A phenylalanine on a target helix is the landmark of this site on a universal stress protein, with an exposed strand edge close by. A 66-residue minibinder starts with two helices around that ring and its second strand paired with that edge. All structures and binding outcomes here are computed predictions, and none comes from an assay.

Target sequence: MKILIPVDGSKMTKNVIDKAEEIGKVFEAKLILMTVLDSANLTDRYFYATAYTSKLKELENMLEKLKEENSDYPYEIETVLKTGMPYDEIVKLADEEDVDLIVMGNRGLGAFSRTLLGSVSNKVLNHSDKSVLVVKTDLEEED

Starting binder sequence: MSKKSKKIVKLLLKLFEKAIKKYSGDDNKKYKEKIEFKDENVVIFYFAKNKKRIKKLLKFLKKLMS

This is the structural model for those sequences.
Amino acid sequence: MKILIPVDGSKMTKNVIDKAEEIGKVFEAKLILMTVLDSANLTDRYFYATAYTSKLKELENMLEKLKEENSDYPYEIETVLKTGMPYDEIVKLADEEDVDLIVMGNRGLGAFSRTLLGSVSNKVLNHSDKSVLVVKTDLEEED
Amino acid sequence: MSKKSKKIVKLLLKLFEKAIKKYSGDDNKKYKEKIEFKDENVVIFYFAKNKKRIKKLLKFLKKLMS
Repeated sequence: MKILIPVDGSKMTKNVIDKAEEIGKVFEAKLILMTVLDSANLTDRYFYATAYTSKLKELENMLEKLKEENSDYPYEIETVLKTGMPYDEIVKLADEEDVDLIVMGNRGLGAFSRTLLGSVSNKVLNHSDKSVLVVKTDLEEED
Repeated sequence: MSKKSKKIVKLLLKLFEKAIKKYSGDDNKKYKEKIEFKDENVVIFYFAKNKKRIKKLLKFLKKLMS
């Protein structure tokens, strides 16, 4: 049993991972924590090699920190960093790993109170043949 | 198995059985079943288009409850 967990480092990340772990403990599942550096929105400031490399390193450190914070999970956790369009890289990795489940948030500022699904989660649902669990929290977002 | 884990297994069993009965197999859209954890988080489970993947997980859940 493999569960793919796309994360973005937002306040939602903990809720998404916690729910994935609840399910994963039931199925004795390997967790794949992944994130995507969105290349579709690159601007002139992303042409600077230093800024791009710094962002990659930031995301690598985020994934390793999340893995360490969840070291009490009784099964395997793997981290994967991709560059590209988020929904496409999620669907692609889900197919490559033949995951049984994708667990993701419903994404976007205010999305919990106004809409069920953000653009990334909608596209994953439309383009993947995998089961998807969308986590929606009633917790207030604090900035 | 903890009390919380038994609750999750029972909810998933009910949900997967409902999905299999509802699933025709000729629709390109995912079936949608809402799992509510009344305490804090609302989650929505979108089932795979392929019944074999759903049945694989259901078989595993049934073994846990036997």

Each round makes one or more replacements in the current lead, meaning the best binder so far, and compares the variant with it.

## Round 1

Q: After Ile8Val and Arg53Trp, how well does this binder bind?

A: Probably less well than before. In the starting binder, Ile8 on the first helix rests against target Glu22 and Val26, while Arg53 on the second forms a salt bridge with target Asp98. The variant cannot be placed reliably, so lost charge pairing is only a possible cause. Neither replacement is kept.

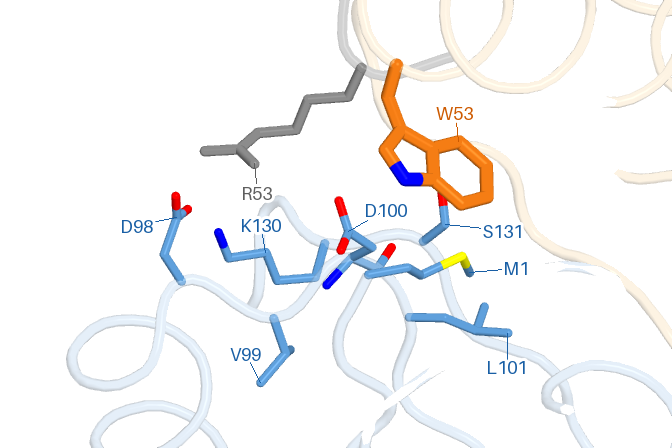
Arg53Trp near target Asp98, Asp100 and Lys130, with the old side chain gray, the new one orange and target residues blue. Only one of the repeated predictions is pictured each time, with dashes for its possible hydrogen bonds; the description keeps to bonds found in a majority of the models.

## Round 2

Q: Is binding diminished in the Asn41Asp variant?

A: No, it is predicted to be undiminished. Asn41, on the binder's second strand, lies against target Lys19. Aspartate hardly reaches that lysine despite its opposite charge, and the current lead stands.

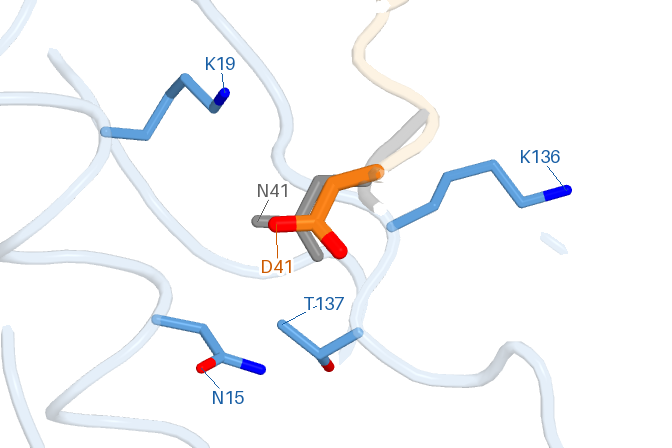
Asn41Asp beside target Asn15, Lys19 and Lys136.

## Round 3

Q: Are Val42Ile, Phe45Trp and Leu61Glu together deleterious to binding?

A: Yes, severely so in the prediction. Binder Val42 hydrogen-bonds backbone to backbone with target Lys136, binder Phe45 meets target Leu101, Ser131 and Leu133, and binder Leu61 touches target Phe27. No dependable pose emerges, and the set is dropped. An oversized ring or a charge against Phe27 could each be responsible.

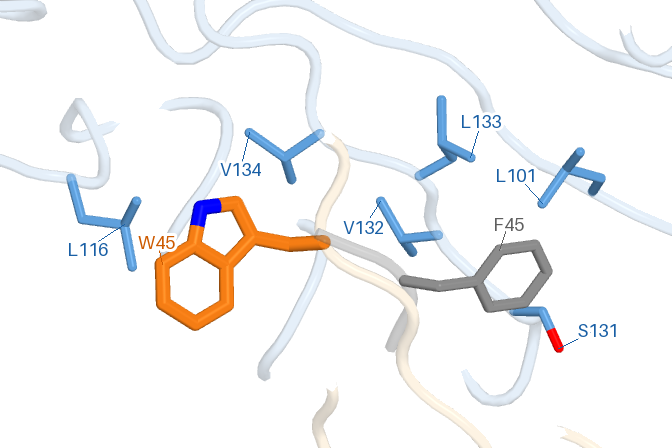
Phe45Trp, laid onto the earlier design's pose, near target Leu101, Ser131 and Leu133.

## Round 4

Q: Is the Val43Ala and Phe47Ile variant an improvement or a regression over the current lead?

A: A predicted improvement, and both strand replacements carry forward. Val43 touches target Lys19 and Leu133, whereas alanine keeps only Leu133. Binder position 47 just grazes target Ser131 either way. Binder Arg53 now leans on target Asp100, so smaller side chains may let the binder settle differently, though neither can be credited alone.

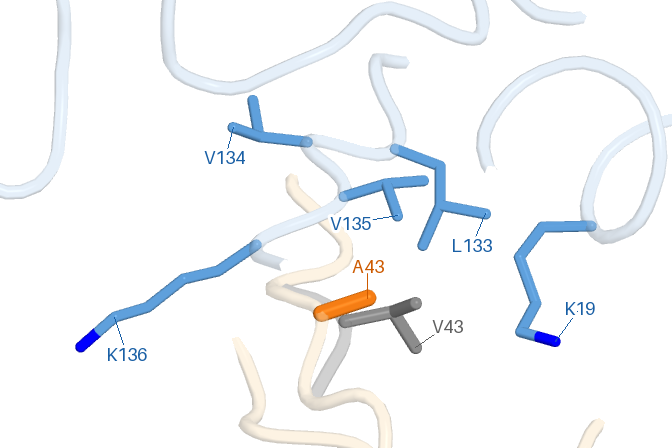
Val43Ala near target Lys19, Leu133 and Val135.

## Round 5

Q: Can Val9Ala with Ile44Asp be regarded as beneficial for engaging the target?

A: Yes, the pair is computed to be beneficial and joins the current lead. Alanine preserves the first helix's contact with target Val26. Asp44 keeps the backbone hydrogen bond to target Val134 and adds a salt bridge with target Lys136. That pairing plausibly helps offset losses elsewhere, including the bridge from binder Asp39 to target Lys19, but it is not tested separately.

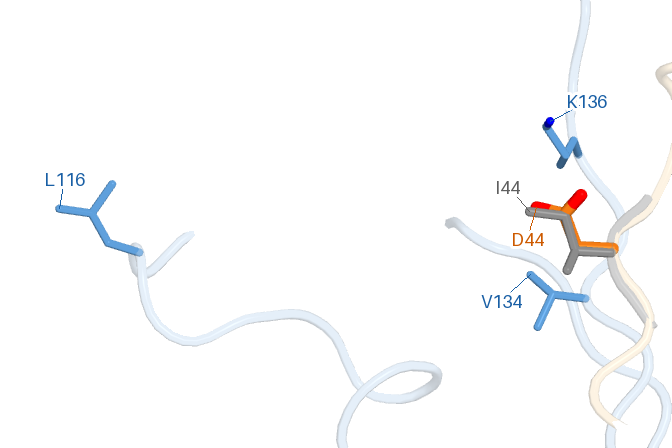
Ile44Asp beside target Leu116, Val134 and Lys136.

## Round 6

Q: How would you characterise the impact of Ala43Leu, Tyr46Val and Arg53Tyr on the bound state?

A: The modelled bound state is greatly destabilised. In the current lead, which stays, Ala43 touches target Leu133, Tyr46 covers target Leu125 and Val134, and Arg53 pairs with target Asp98 and Asp100. The variant's placement is uncertain, leaving crowding, lost ring contact and lost charge all as candidates.

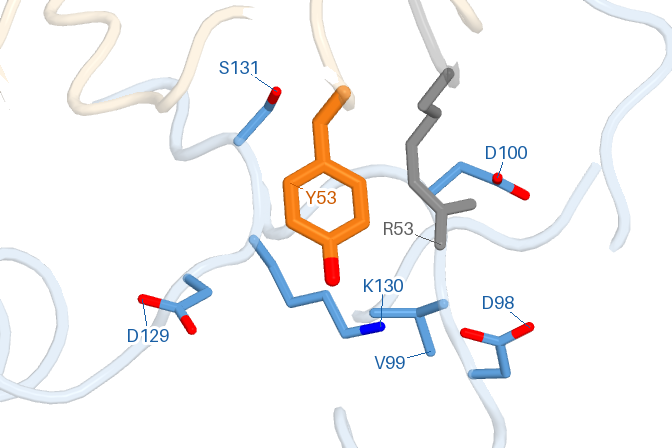
Arg53Tyr near target Asp98, Asp100 and Lys130.

## Round 7

Q: After Ala9Ser and Leu61Phe, how well does this binder bind?

A: Probably far less well, and both are discarded. Binder Ala9 and Leu61 sit against target Val26 and Phe27, respectively. Serine brings polarity to this greasy patch and phenylalanine brings rigid bulk, but without a trustworthy pose either explanation is tentative.

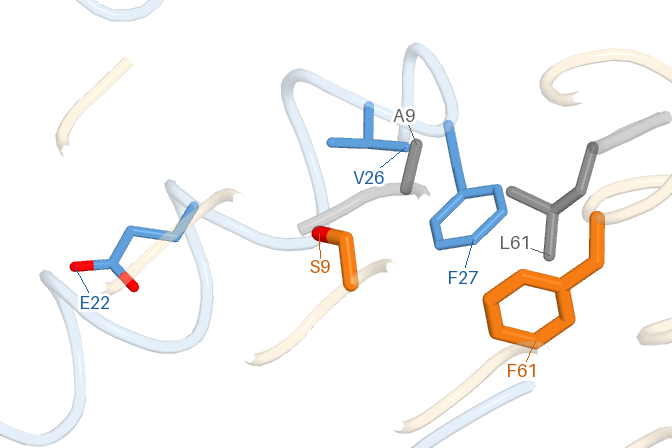
Ala9Ser and Leu61Phe near target Glu22, Val26 and Phe27.

## Round 8

Q: Is binding diminished in the Ala48Tyr variant?

A: Yes, predicted binding is sharply diminished. Ala48, in a binder loop, touches target Lys130 and hydrogen-bonds through its backbone to target Ser131. Tyrosine keeps both contacts and reaches target Asp129, but binder Lys32 and Arg53 lose their packing against target Val132 and Asp100. The large ring may disturb the surrounding fit, and alanine stays.

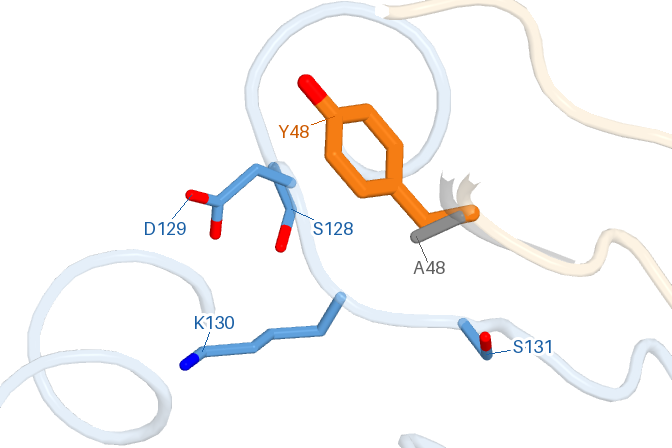
Ala48Tyr beside target Asp129, Lys130 and Ser131.

## Round 9

Q: Are Arg53Lys, Leu57Met and Phe60Ser together deleterious to binding?

A: Yes, they are expected to be deleterious, and none is kept. Along the binder's second helix, lysine still bridges target Asp98 and Asp100, methionine still meets target Met1 and Phe27, and serine still touches Phe27. Serine offers that ring much less nonpolar surface than phenylalanine does, which is one possible cause.

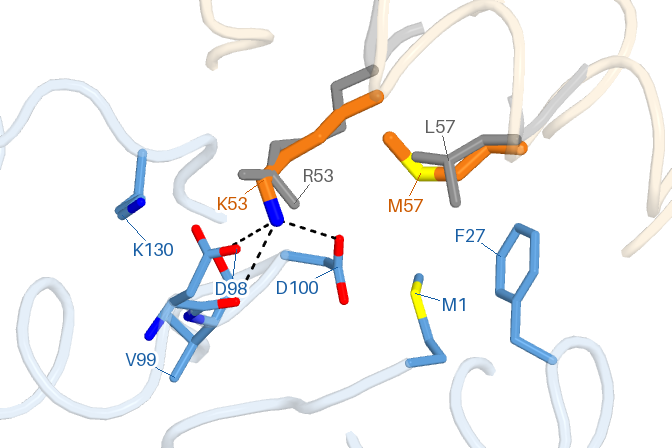
Arg53Lys and Leu57Met near target Met1, Phe27, Asp98 and Asp100.

## Round 10

Q: Is the Leu12Phe variant an improvement or a regression over the current lead?

A: Neither; it is predicted to perform on par. Both side chains reach target Phe27 from the binder's first helix, but phenylalanine exchanges target Val26 for Ile23. This looks like an even trade of hydrophobic contacts, and leucine remains.

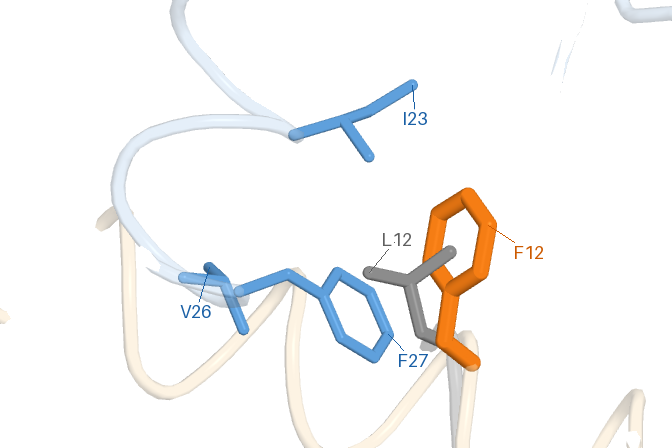
Leu12Phe among target Ile23, Val26 and Phe27.

## Round 11

Q: Can Phe60Trp with Leu64Ile be regarded as beneficial for engaging the target?

A: No, the pair is computed to be inconsequential and is set aside. On the second helix, tryptophan retains target Phe27, adds target Glu28 and hydrogen-bonds to the backbone of target Val26. Isoleucine meets Val26 more fully than leucine does. Binder Lys32 meanwhile loses target Ser128 and Val132, perhaps cancelling the gains.

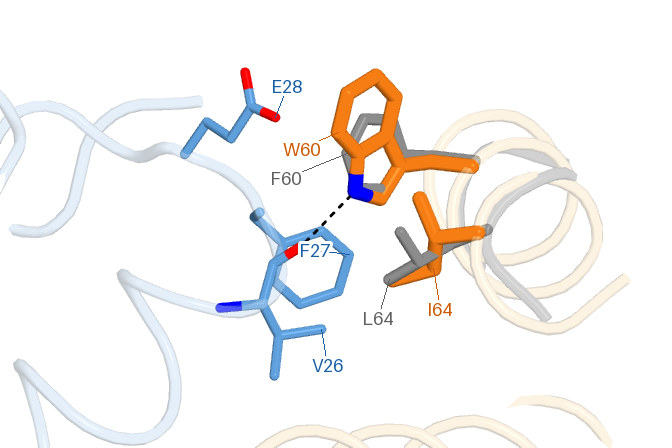
Phe60Trp and Leu64Ile beside target Val26, Phe27 and Glu28.

## Round 12

Q: How would you characterise the impact of Asn41Ile on the bound state?

A: The modelled bound state is stabilised, and Ile41 enters the current lead. Asparagine by now only brushes target Lys136, while isoleucine lies against target Asn15 and Lys19. Lysine has a long hydrocarbon stem, which may explain why a nonpolar partner helps where aspartate makes no difference. Binder Lys30 also takes over from Lys32 in bonding to the target backbone at Leu125 and Ser128.

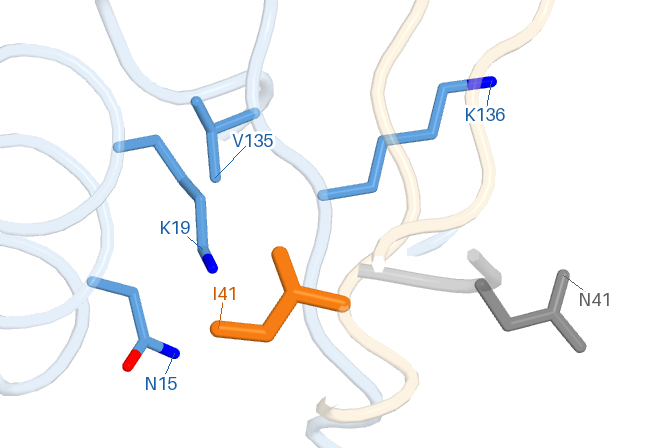
Asn41Ile near target Asn15, Lys19 and Lys136, with the old binder laid onto the new pose.

## Round 13

Q: After Phe16Met and Phe45Trp, how well does this binder bind?

A: Probably much less well, so the current lead holds. Binder Phe16 skims target Phe27, and methionine makes no lasting contact. Tryptophan keeps target Leu101 and Leu133 but swaps Val132 for Ile23, which binder Ile8 stops touching. As in round 3, tryptophan may be too large, though it is never tried alone.

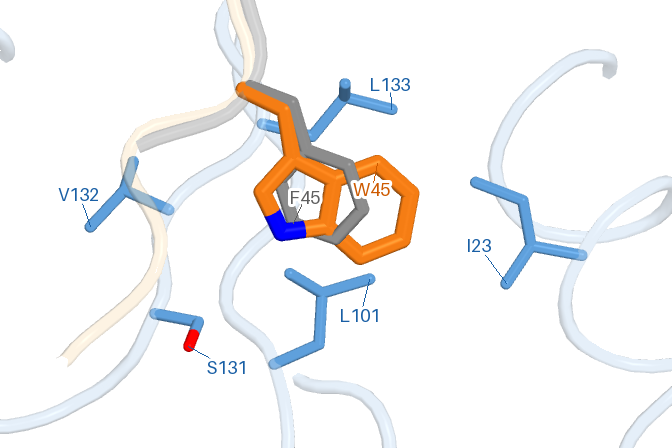
Phe45Trp among target Ile23, Leu101 and Leu133.

## Round 14

Q: Is binding diminished in the Ile8Leu and Leu57Ile variant?

A: No, it is expected to be undiminished. Either residue at binder position 8 contacts target Glu22, Ile23 and Val26, and Ile57 adds target Met1 to the existing Phe27 contact. Both swaps conserve size and hydrophobicity, which fits the level outcome. Neither is adopted in this round.

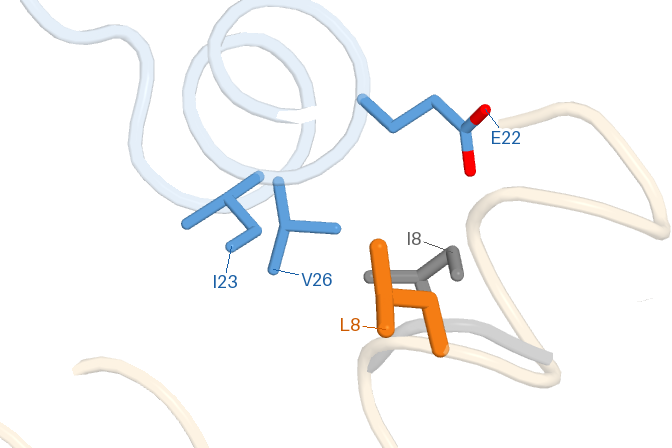
Ile8Leu beside target Glu22, Ile23 and Val26.

## Round 15

Q: Are Ile8Phe, Val42Ile and Ala43Val together deleterious to binding?

A: Yes, they are predicted to be highly deleterious and are dropped. Binder Phe8 keeps target Glu22 and Ile23 but loses Val26. On the strand, Ile42 adds target Asp138 and Val43 adds target Val135. All three side chains grow, so the new contacts may reflect crowding more than good fit.

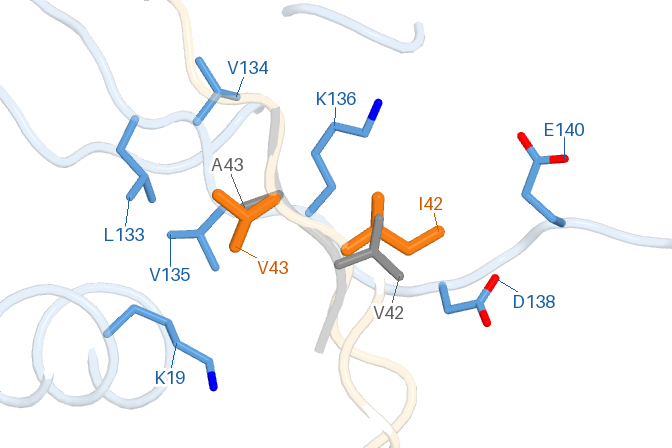
Ala43Val and Val42Ile near target Leu133, Val135, Lys136 and Asp138.

## Round 16

Q: Is the Tyr46Thr variant an improvement or a regression over the current lead?

A: A large computed regression, so tyrosine stays. Threonine preserves the backbone pairing with target Val132 and contact with target Leu125, but no longer reaches target Val134. Threonine generally suits strands, so the likelier problem is losing the broad ring that spans this hydrophobic surface.

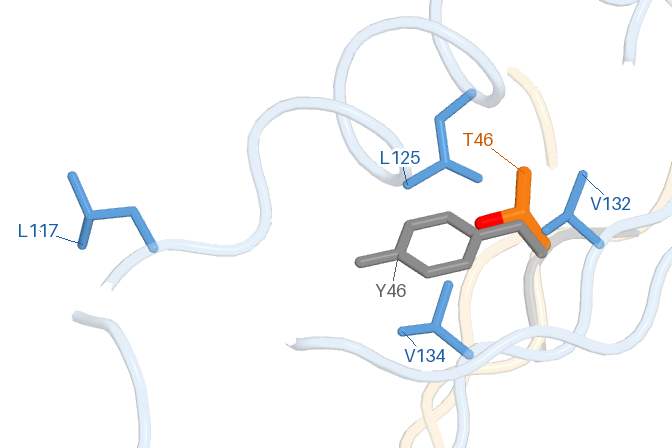
Tyr46Thr near target Leu125, Val132 and Val134.

## Round 17

Q: Can Ser5Met, Tyr23Phe and Leu57Ile be regarded as beneficial for engaging the target?

A: Yes, they are predicted to be beneficial, and all carry forward. On the first helix, Ser5 scarcely reaches target Lys25, whereas methionine lies against it. Binder position 23 has no stable target contact before or after. Ile57 again adds target Met1, as it does without net gain in round 14. That hints at a role for the other two replacements but isolates neither.

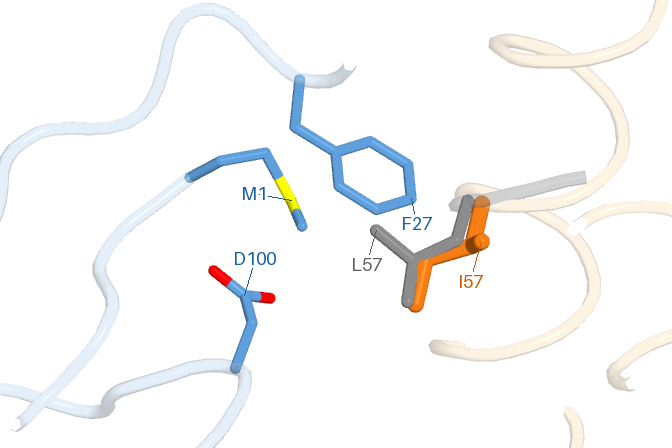
Leu57Ile near target Met1, Phe27 and Asp100.

## Round 18

Q: How would you characterise the impact of Phe45Leu on the bound state?

A: Its modelled stability is essentially unaltered, and phenylalanine stays. Leucine holds target Leu133 but gives up Leu101. Gains elsewhere, including a salt bridge from binder Lys56 to target Asp100, may compensate.

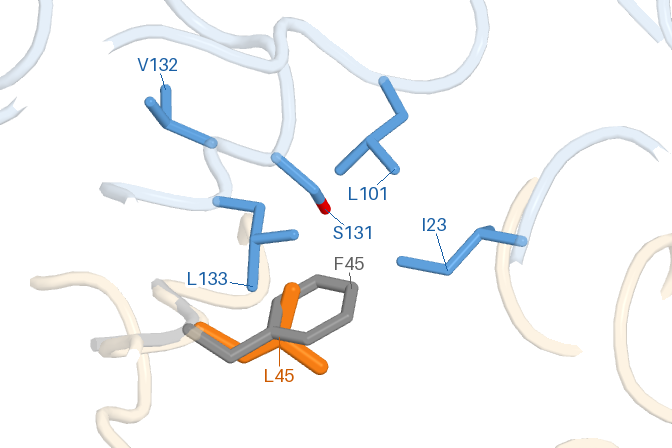
Phe45Leu among target Ile23, Leu101 and Leu133.

## The resulting design

The best design comes from round 17 and is predicted to bind far better than the start, with a confidently modelled interface. It carries Ser5Met, Val9Ala, Tyr23Phe, Asn41Ile, Val43Ala, Ile44Asp, Phe47Ile and Leu57Ile.

Final binder sequence: MSKKMKKIAKLLLKLFEKAIKKFSGDDNKKYKEKIEFKDEIVADFYIAKNKKRIKKILKFLKKLMS

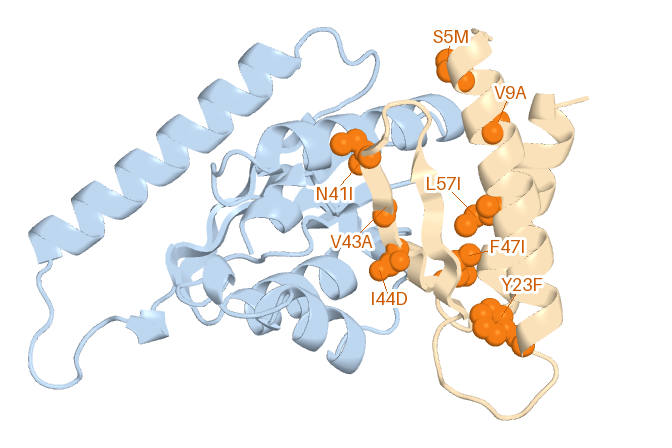
The whole final complex, with the target pale blue, the binder pale orange and side chains that differ from the start as orange spheres.

## What this target wants

The predictions favor a binder strand whose positions 42, 44 and 46 pair with the backbone of target Lys136, Val134 and Val132. Single replacements give the clearest preferences: nonpolar isoleucine at 41 against target Lys19, a broad tyrosine ring at 46 over target Leu125 and Val134, and small alanine at 48 beside target Lys130. Either phenylalanine or leucine serves at 45.

Around target Val26 and Phe27, they favor hydrophobic side chains at binder positions 8, 9, 12, 57, 60 and 61. Combined replacements give less direct support for methionine at 5, alanine at 43, aspartate at 44 facing target Lys136, and arginine at 53 facing target Asp98 and Asp100.

The predictions argue most directly against a bulky ring at binder position 48 or a short side chain at 46. Tryptophan at 45, extra bulk at 43, aromatics at 8, 53 or 61, and polar residues at 9, 60 or 61 also warrant caution, although each appears only alongside other replacements.